The target is a blue (type 1) copper domain-containing protein from a Gammaproteobacteria bacterium.

Target sequence: MKKTTQLLGIFLGAVWLNLAAAGNDVVNVEELDIEYAPDAITLQLGQTLHLVNKDPFFHNSRISVLKADGSEGTVVMKAKKELPNDETDFKFTKTGKYKIRCMVHDGMTAVVTVTK

Starting minibinder: EEERRRRIREAYLANIVYMPRPEGEDVEDDPFAGKSEEEREEIKRKALSALERGDYEAFKAVLEEYFPELFASEEQRGRVEEFIKQMKVHLSQ

Computed backbone of the complex, before any changes:
């Protein structure tokens, strides 16, 4: 009786530990007042970039590789229409620097640094 | 404040110009296709000048000259009017 109870407790404890580890998988960025907030983001491979449009008009975020000379390279997330309160999730597959750009609002950009 | 209002006008102008046409939902379709950079900037200046004056009839006239498809149906005209309404609300805050 007591030994069986201990085995169930161990199984439940393992599940509990796994749930606690999941809490840091998302990095949040708001699109507000025609800005990304924050506009400098650091995340690790495996984390999800979470964009939310907090403006009353649509945005159109594209993500591309940010090259050392400051120019944009390969597009890694194609732009789509983001209505007010729409959410966009994205996971990077390679470390490095990337640029987020709203394709409809000039000057609305952010930099993402992806680390291991 | 004055920079805030300018940014709001620019944001809504961009939304109206890049509004999906009946044939497409992809905002990467370029409404300025076939226009030079100078033409693009002139159109934006004319439209923004009308908005700065609060002359929404002149604003729509500029848009209709360069983007007649936005005014080709009652549905599209209605969407343009809705963005103008939302811009006015946003500017008043």
């Amino acid at each position: 009786m007591k030994k069986t109870t201990q085995l169930l407790g161990i199984f439940l404890g393992a599940v509990w530990l796994n749930l606690a580890a999941a809490g840091n998988d998302v990095v949040n960025v708001e699109e507000l007042d025609i800005e990304y907030a924050p506009d400098a983001i650091t995340l690790q491979l495996g984390q999800t970039l979470h964009l939310v449009n907090k403006d009353p008009f649509f945005h159109n975020s594209r993500i591309s590789v940010l090259k050392a000379d400051g120019s944009e390279g390969t597009v890694v997330m194609k732009a789509k229409k983001e209505l007010p309160n729409d959410e966009t999730d994205f996971k990077f597959t390679k470390t490095g620097k990337y640029k987020i750009r709203c394709m409809v609002h000039d000057g609305m950009t952010a930099v993402v640094t992806v680390t291991k | 404040e004055e920079e805030r209002r300018r940014r709001i006008r620019e944001a809504y102008l961009a939304n109206i110009v890049y509004m999906p046409r009946p044939e497409g939902e992809d905002v990467e379709d370029d409404p300025f296709a076939g226009k030079s950079e100078e033409e693009r900037e002139e159109i934006k200046r004319k439209a923004l000048s009308a908005l700065e004056r609060g002359d929404y009839e002149a604003f729509k006239a500029v848009l209709e000259e360069y983007f007649p498809e936005l005014f080709a149906s009652e549905e599209q005209r209605g969407r343009v009017e809705e963005f103008i309404k939302q811009m006015k609300v946003h500017l008043s805050q």

All structures and binding changes described here were predicted by computation, and none was checked experimentally.

The first candidate carried R7E. Arg7, in the binder's first helix, hydrogen-bonded to the backbone of target Asp33 and Ile34, lay against Ile34 and formed a salt bridge with Glu35. The mutation was computed to be unfavorable, and no reliable binding pose emerged. Glutamate cannot donate those hydrogen bonds and was probably repelled by the acidic patch.

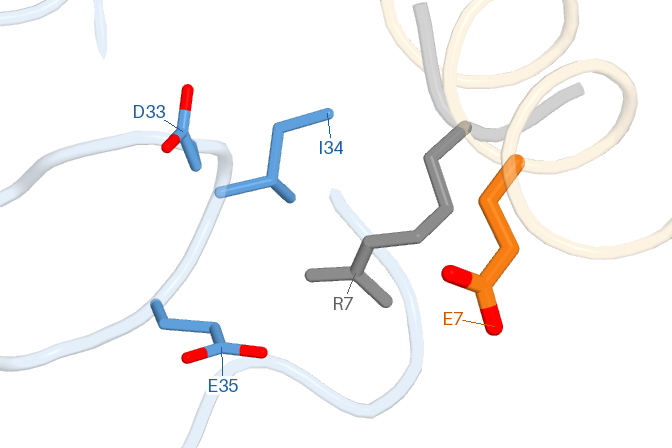
R7E beside target Asp33, Ile34 and Glu35, with the old side chain gray, the new one orange and target residues blue. The close-ups each come from a single predicted structure, whose polar contacts are dashed; only those that persist from model to model count as bonds in the text.

Next came V27S with H90L. The binder's loop residue Val27 touched target Asn60, while its His90, in helix 5, rested on target Pro56 and Phe57. The pair was computed to be unfavorable. The complex could not be modelled with confidence, and neither mutation could be singled out.

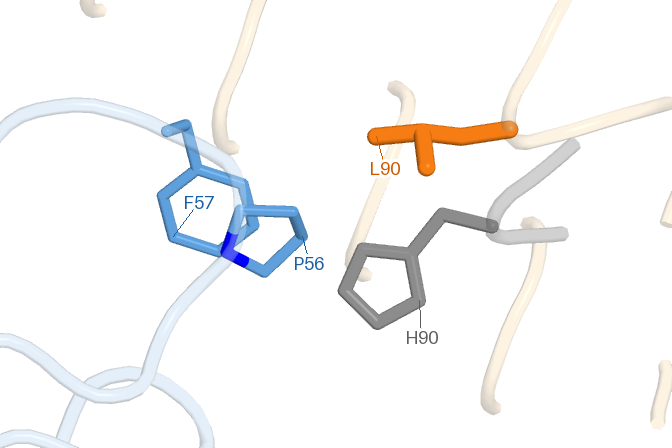
H90L with target Pro56 and Phe57.

P20F and V27D changed loop residues that contacted target Lys81 and Asn60, respectively. This combination also came out unfavorable in the calculation. Its pose was uncertain; losing proline's rigidity or adding a charge could each have unsettled the loop.

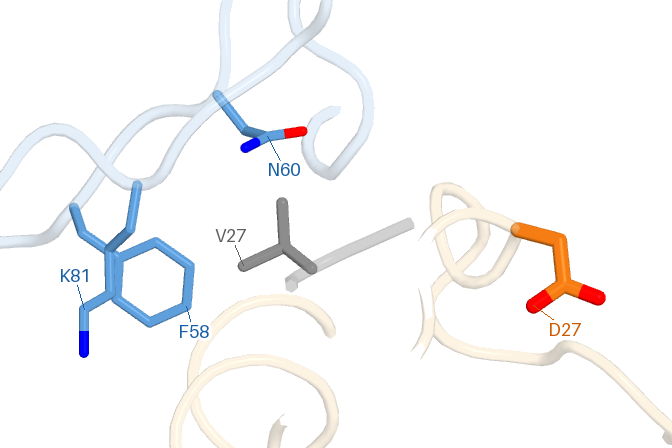
V27D laid onto the earlier design's pose, with target Phe58, Asn60 and Lys81.

F83M replaced a helix 5 ring that leaned on target Phe58. It was computed to be favorable and became the incumbent. Met83 made no consistent contact with the target, so the contacts do not explain the gain.

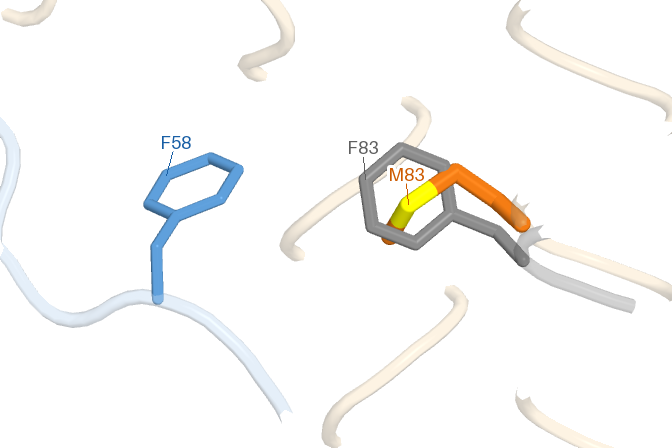
F83M with target Phe58.

Y12W enlarged a helix 1 aromatic that lay against target Phe57. The computed effect was favorable, and the mutation was kept. Trp12 covered target Pro56 as well as Phe57, and binder Val27 picked up target Ala79. The broader indole probably buried more of this nonpolar loop.

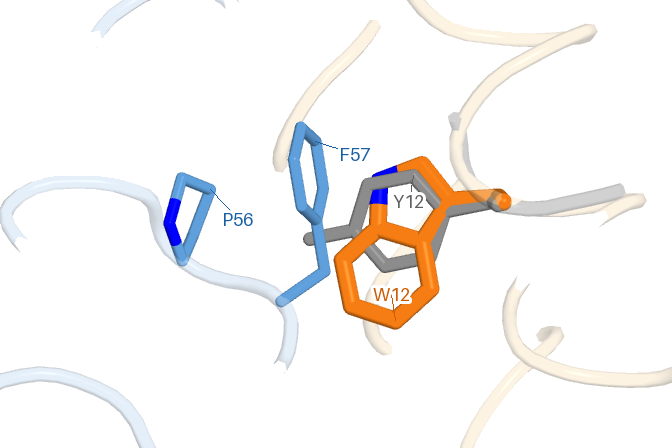
Y12W with target Pro56 and Phe57.

N15A trimmed a helix 1 residue that nestled against target Phe57 and Phe58 and hydrogen-bonded to the Phe58 backbone and His105. It was computed to be strongly unfavorable. Ala15 retained only the Phe57 contact, and binder Lys44 lost its salt bridge to target Asp106. The amide's hydrogen bonds appeared to anchor the helix.

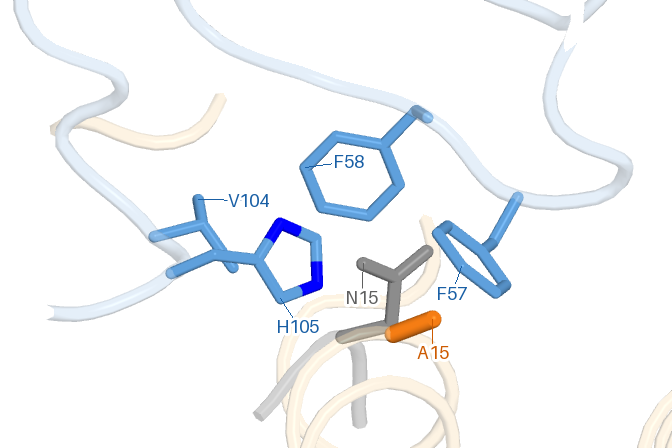
N15A with target Phe57, Phe58, Val104 and His105.

Another candidate combined A11I with W12Y. Binder Ala11 sat against target Ile34 and Phe57, its backbone hydrogen-bonded to His105, while binder Trp12 covered target Pro56 and Phe57. Together they were computed to be highly unfavorable, with no dependable pose. Tyr12 had supported a pose before, which made crowding by Ile11 the likelier cause, although it was not tested alone.

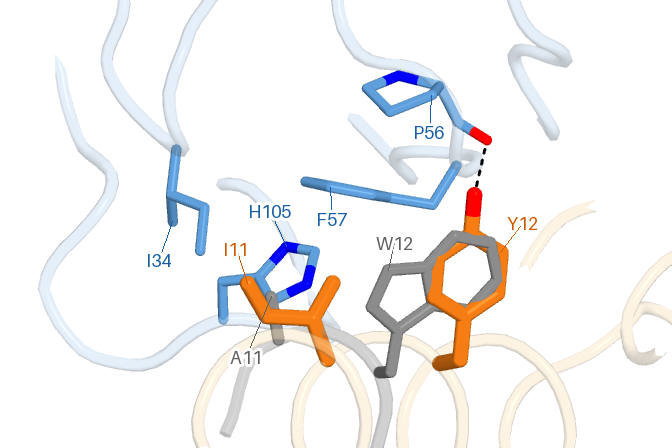
A11I and W12Y with target Ile34, Pro56, Phe57 and His105.

V27A shortened a side chain that by now touched target Asn60, Ala79, Lys80 and Lys81. It was computed to be about neutral, so the incumbent stayed. Ala27 still met Ala79 and Lys80 and made a backbone hydrogen bond to Asn60, while binder Asp26 gained a salt bridge with target Lys78. These new polar contacts may have offset the lost packing.

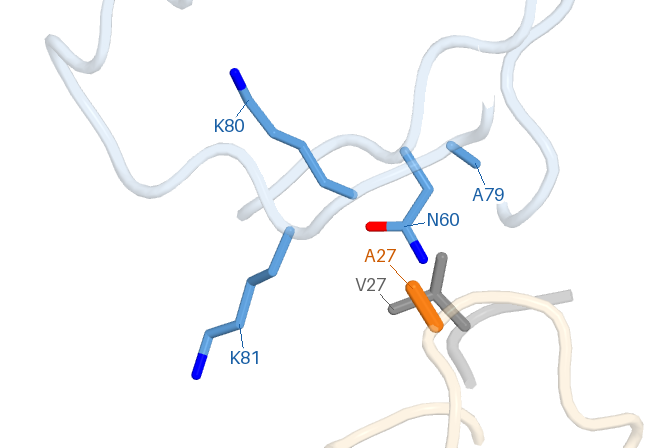
V27A with target Asn60, Ala79, Lys80 and Lys81.

H90E put an acid where the binder's histidine rested on target Pro56 and Phe57. The prediction was unfavorable. Glu90 reached only Pro56, and the bridge from binder Lys44 to target Asp106 disappeared. A carboxylate was presumably a poorer partner for phenylalanine than a flat ring.

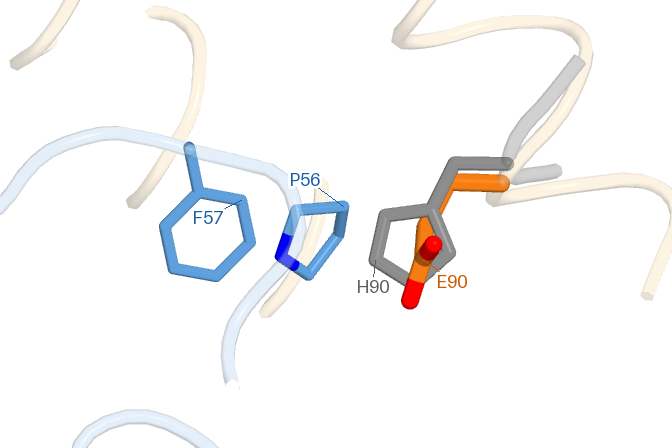
H90E with target Pro56 and Phe57.

A14S and H90S were tried together, altering a helix 1 alanine on target Val104 and that same histidine on Pro56 and Phe57. The result was computed to be unfavorable. Ser14 hydrogen-bonded to the Val104 backbone, but Ser90 only grazed Pro56, and binder Glu28 and Lys44 lost target Ala79 and Asp106, respectively. The new bond apparently did not repay the lost packing, though the two effects were not separated.

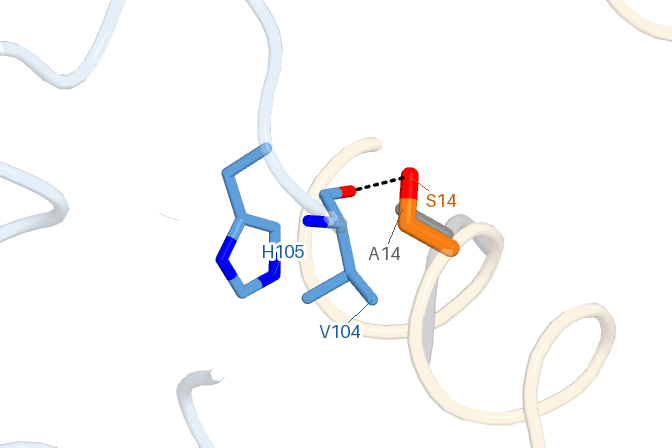
A14S with target Val104 and His105.

R7E was then applied to the current incumbent, whose Arg7 only hydrogen-bonded to the backbone of target Asp33. Here it was computed to be very unfavorable. Glu7 had no lasting contact, and binder Val27, Glu28 and Lys44 lost their contacts with target Lys80, Ala79 and Asp106, respectively. Repulsion at the acidic patch may have shifted the whole binder.

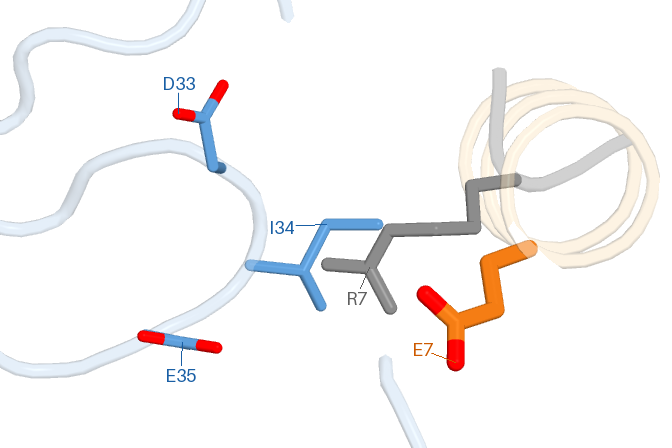
R7E with target Asp33, Ile34 and Glu35.

Y18H changed a helix 1 tyrosine lying on target Val104. Computed to be favorable, this candidate took over as the incumbent. His18 touched both Val104 and target Phe58, suggesting that the smaller ring fitted better between them.

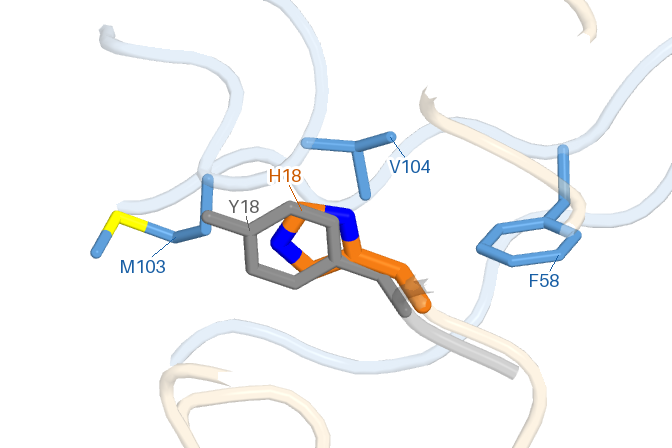
Y18H with target Phe58, Met103 and Val104.

N15R placed a long, charged side chain where the binder's asparagine met target Phe57 and bonded to the Phe58 backbone and His105. The computed change was heavily unfavorable, and the docking became unreliable. Arginine can donate hydrogen bonds, but it probably could not reproduce the short amide's geometry.

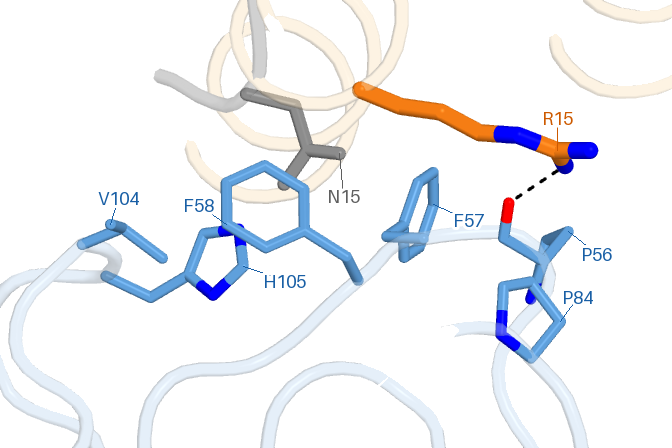
N15R with target Pro56, Phe57, Phe58, Pro84, Val104 and His105.

R7K arrived with E28Y. Binder Arg7 hydrogen-bonded to the backbone of target Asp33. In the binder's loop, Glu28 formed a salt bridge with target Arg62, bonded to the Ala79 backbone and touched Ala79 and Met103. The pair was computed to be favorable, and both were carried forward.

Lys7 kept the Asp33 bond, lay against target Ile34 and formed a salt bridge with Glu35, whereas Tyr28 had no stable contact. The loop's contacts also shifted: binder Asp26 gained packing and a backbone hydrogen bond with target Lys81, and binder Val27 gained target Phe58 while losing Ala79, Lys80 and its backbone bond to Asn60. Either the charge pairing or the reseated loop could have supplied the gain.

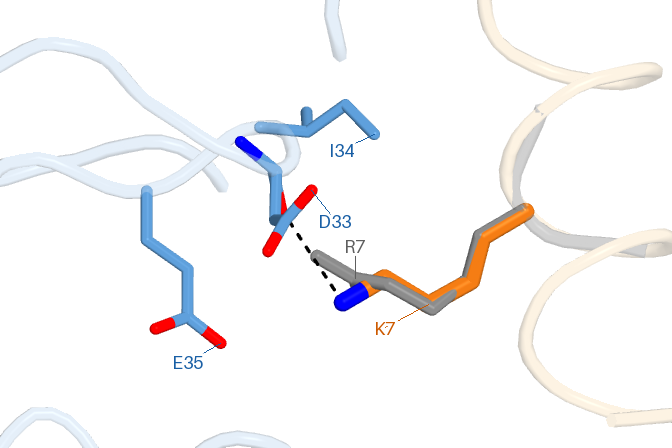
R7K with target Asp33, Ile34 and Glu35, the old binder laid onto the new pose.

D26P altered the loop residue that now touched target Lys81 and bonded to it through its own backbone. The calculation rated it unfavorable. Pro26 still touched Lys81, but the hydrogen bond was gone, and binder Val27 lost target Phe58, Asn60 and Lys81. Proline lacks a backbone NH and restricts the chain, either of which could have displaced the loop.

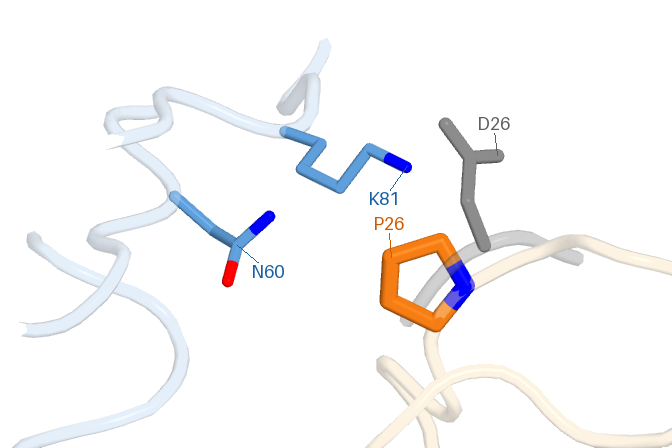
D26P with target Asn60 and Lys81.

N15V substituted a nonpolar residue of similar size for the asparagine that contacted target Phe57, Phe58 and His105. It was computed to be sharply unfavorable and gave no trustworthy pose. Taken with the alanine and arginine results, this suggested that the site needed hydrogen bonding at just the right reach.

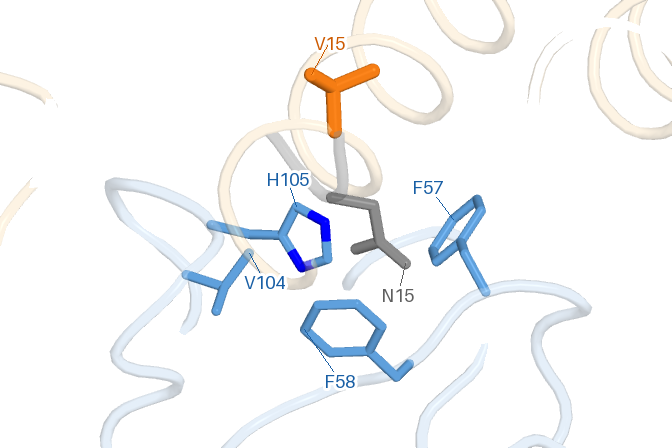
N15V laid onto the earlier design's pose, with target Phe57, Phe58, Val104 and His105.

V27F enlarged the valine sitting against target Phe58, Asn60 and Lys81. Its effect was computed to be unfavorable. Phe27 kept Asn60 but traded the others for target Ala79 and Met103, and binder Arg40 lost a salt bridge to target Asp106. Since alanine had been tolerated, the ring was probably too bulky for the valine's place.

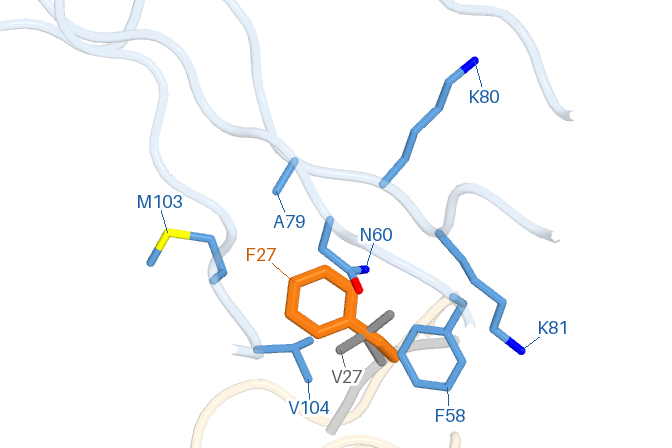
V27F with target Phe58, Asn60, Ala79, Lys80, Lys81, Met103 and Val104.

P20E replaced a loop proline that only brushed target Lys81. An unfavorable change was computed. Despite the opposite charges, Glu20 formed no persistent contact, and binder Asp26 lost its backbone bond to Lys81. The proline may have mattered mainly for shaping the loop.

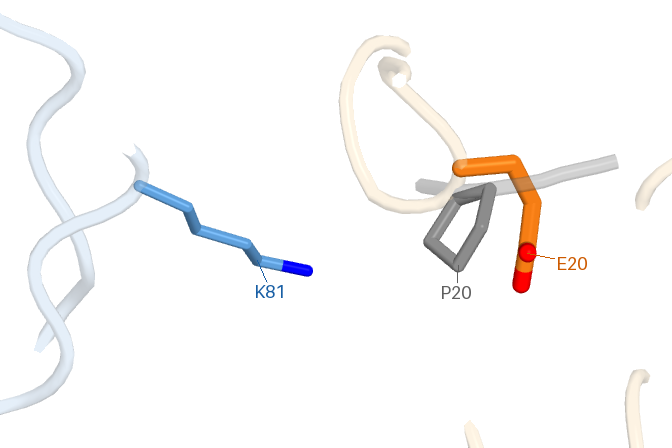
P20E with target Lys81.

A11L added bulk where the binder's alanine sat against target Ile34 and Phe57, with its backbone bonded to His105. This was computed to be strongly unfavorable, and no convincing pose was found. Leucine likely kept the helix from approaching closely, in line with the earlier Ile11 candidate.

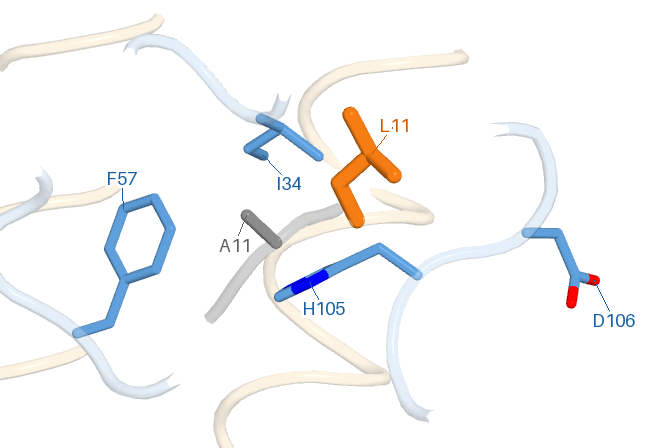
A11L with target Ile34, Phe57, His105 and Asp106.

The best design overall carried R7K, Y12W, Y18H, E28Y and F83M. It was computed to be far more favorable than the start, with a confidently predicted interface.

Final sequence: EEERRRKIREAWLANIVHMPRPEGEDVYDDPFAGKSEEEREEIKRKALSALERGDYEAFKAVLEEYFPELFASEEQRGRVEEMIKQMKVHLSQ

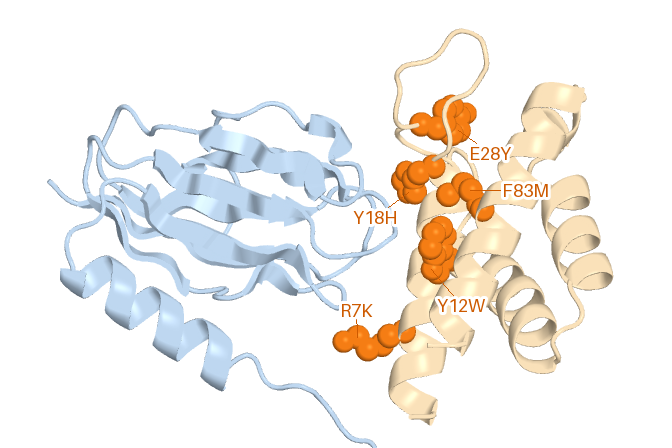
The final complex, target pale blue and binder pale orange, with side chains that differ from the start as orange spheres.

The predictions favored a binder whose first helix lay close against the target's loops. Its most demanding positions were Asn15, hydrogen-bonding to the target's Phe58 backbone and His105, and the small Ala11, tucked against target Ile34 and Phe57. Position 7 was best served by a positive side chain facing target Asp33 and Glu35. Rings suited the nonpolar surfaces, with binder Trp12 and His90 on target Pro56 and Phe57, and binder His18 beside target Val104, which binder Ala14 also touched.

At the edges, the models favored keeping the binder's Pro20, its Asp26 backbone bond to target Lys81 and a small nonpolar residue at 27, and they usually placed a basic helix 2 residue near target Asp106. They disfavored acids at binder positions 7, 20 and 90, bulk at 11 or 27, proline at 26, and every replacement tried for Asn15.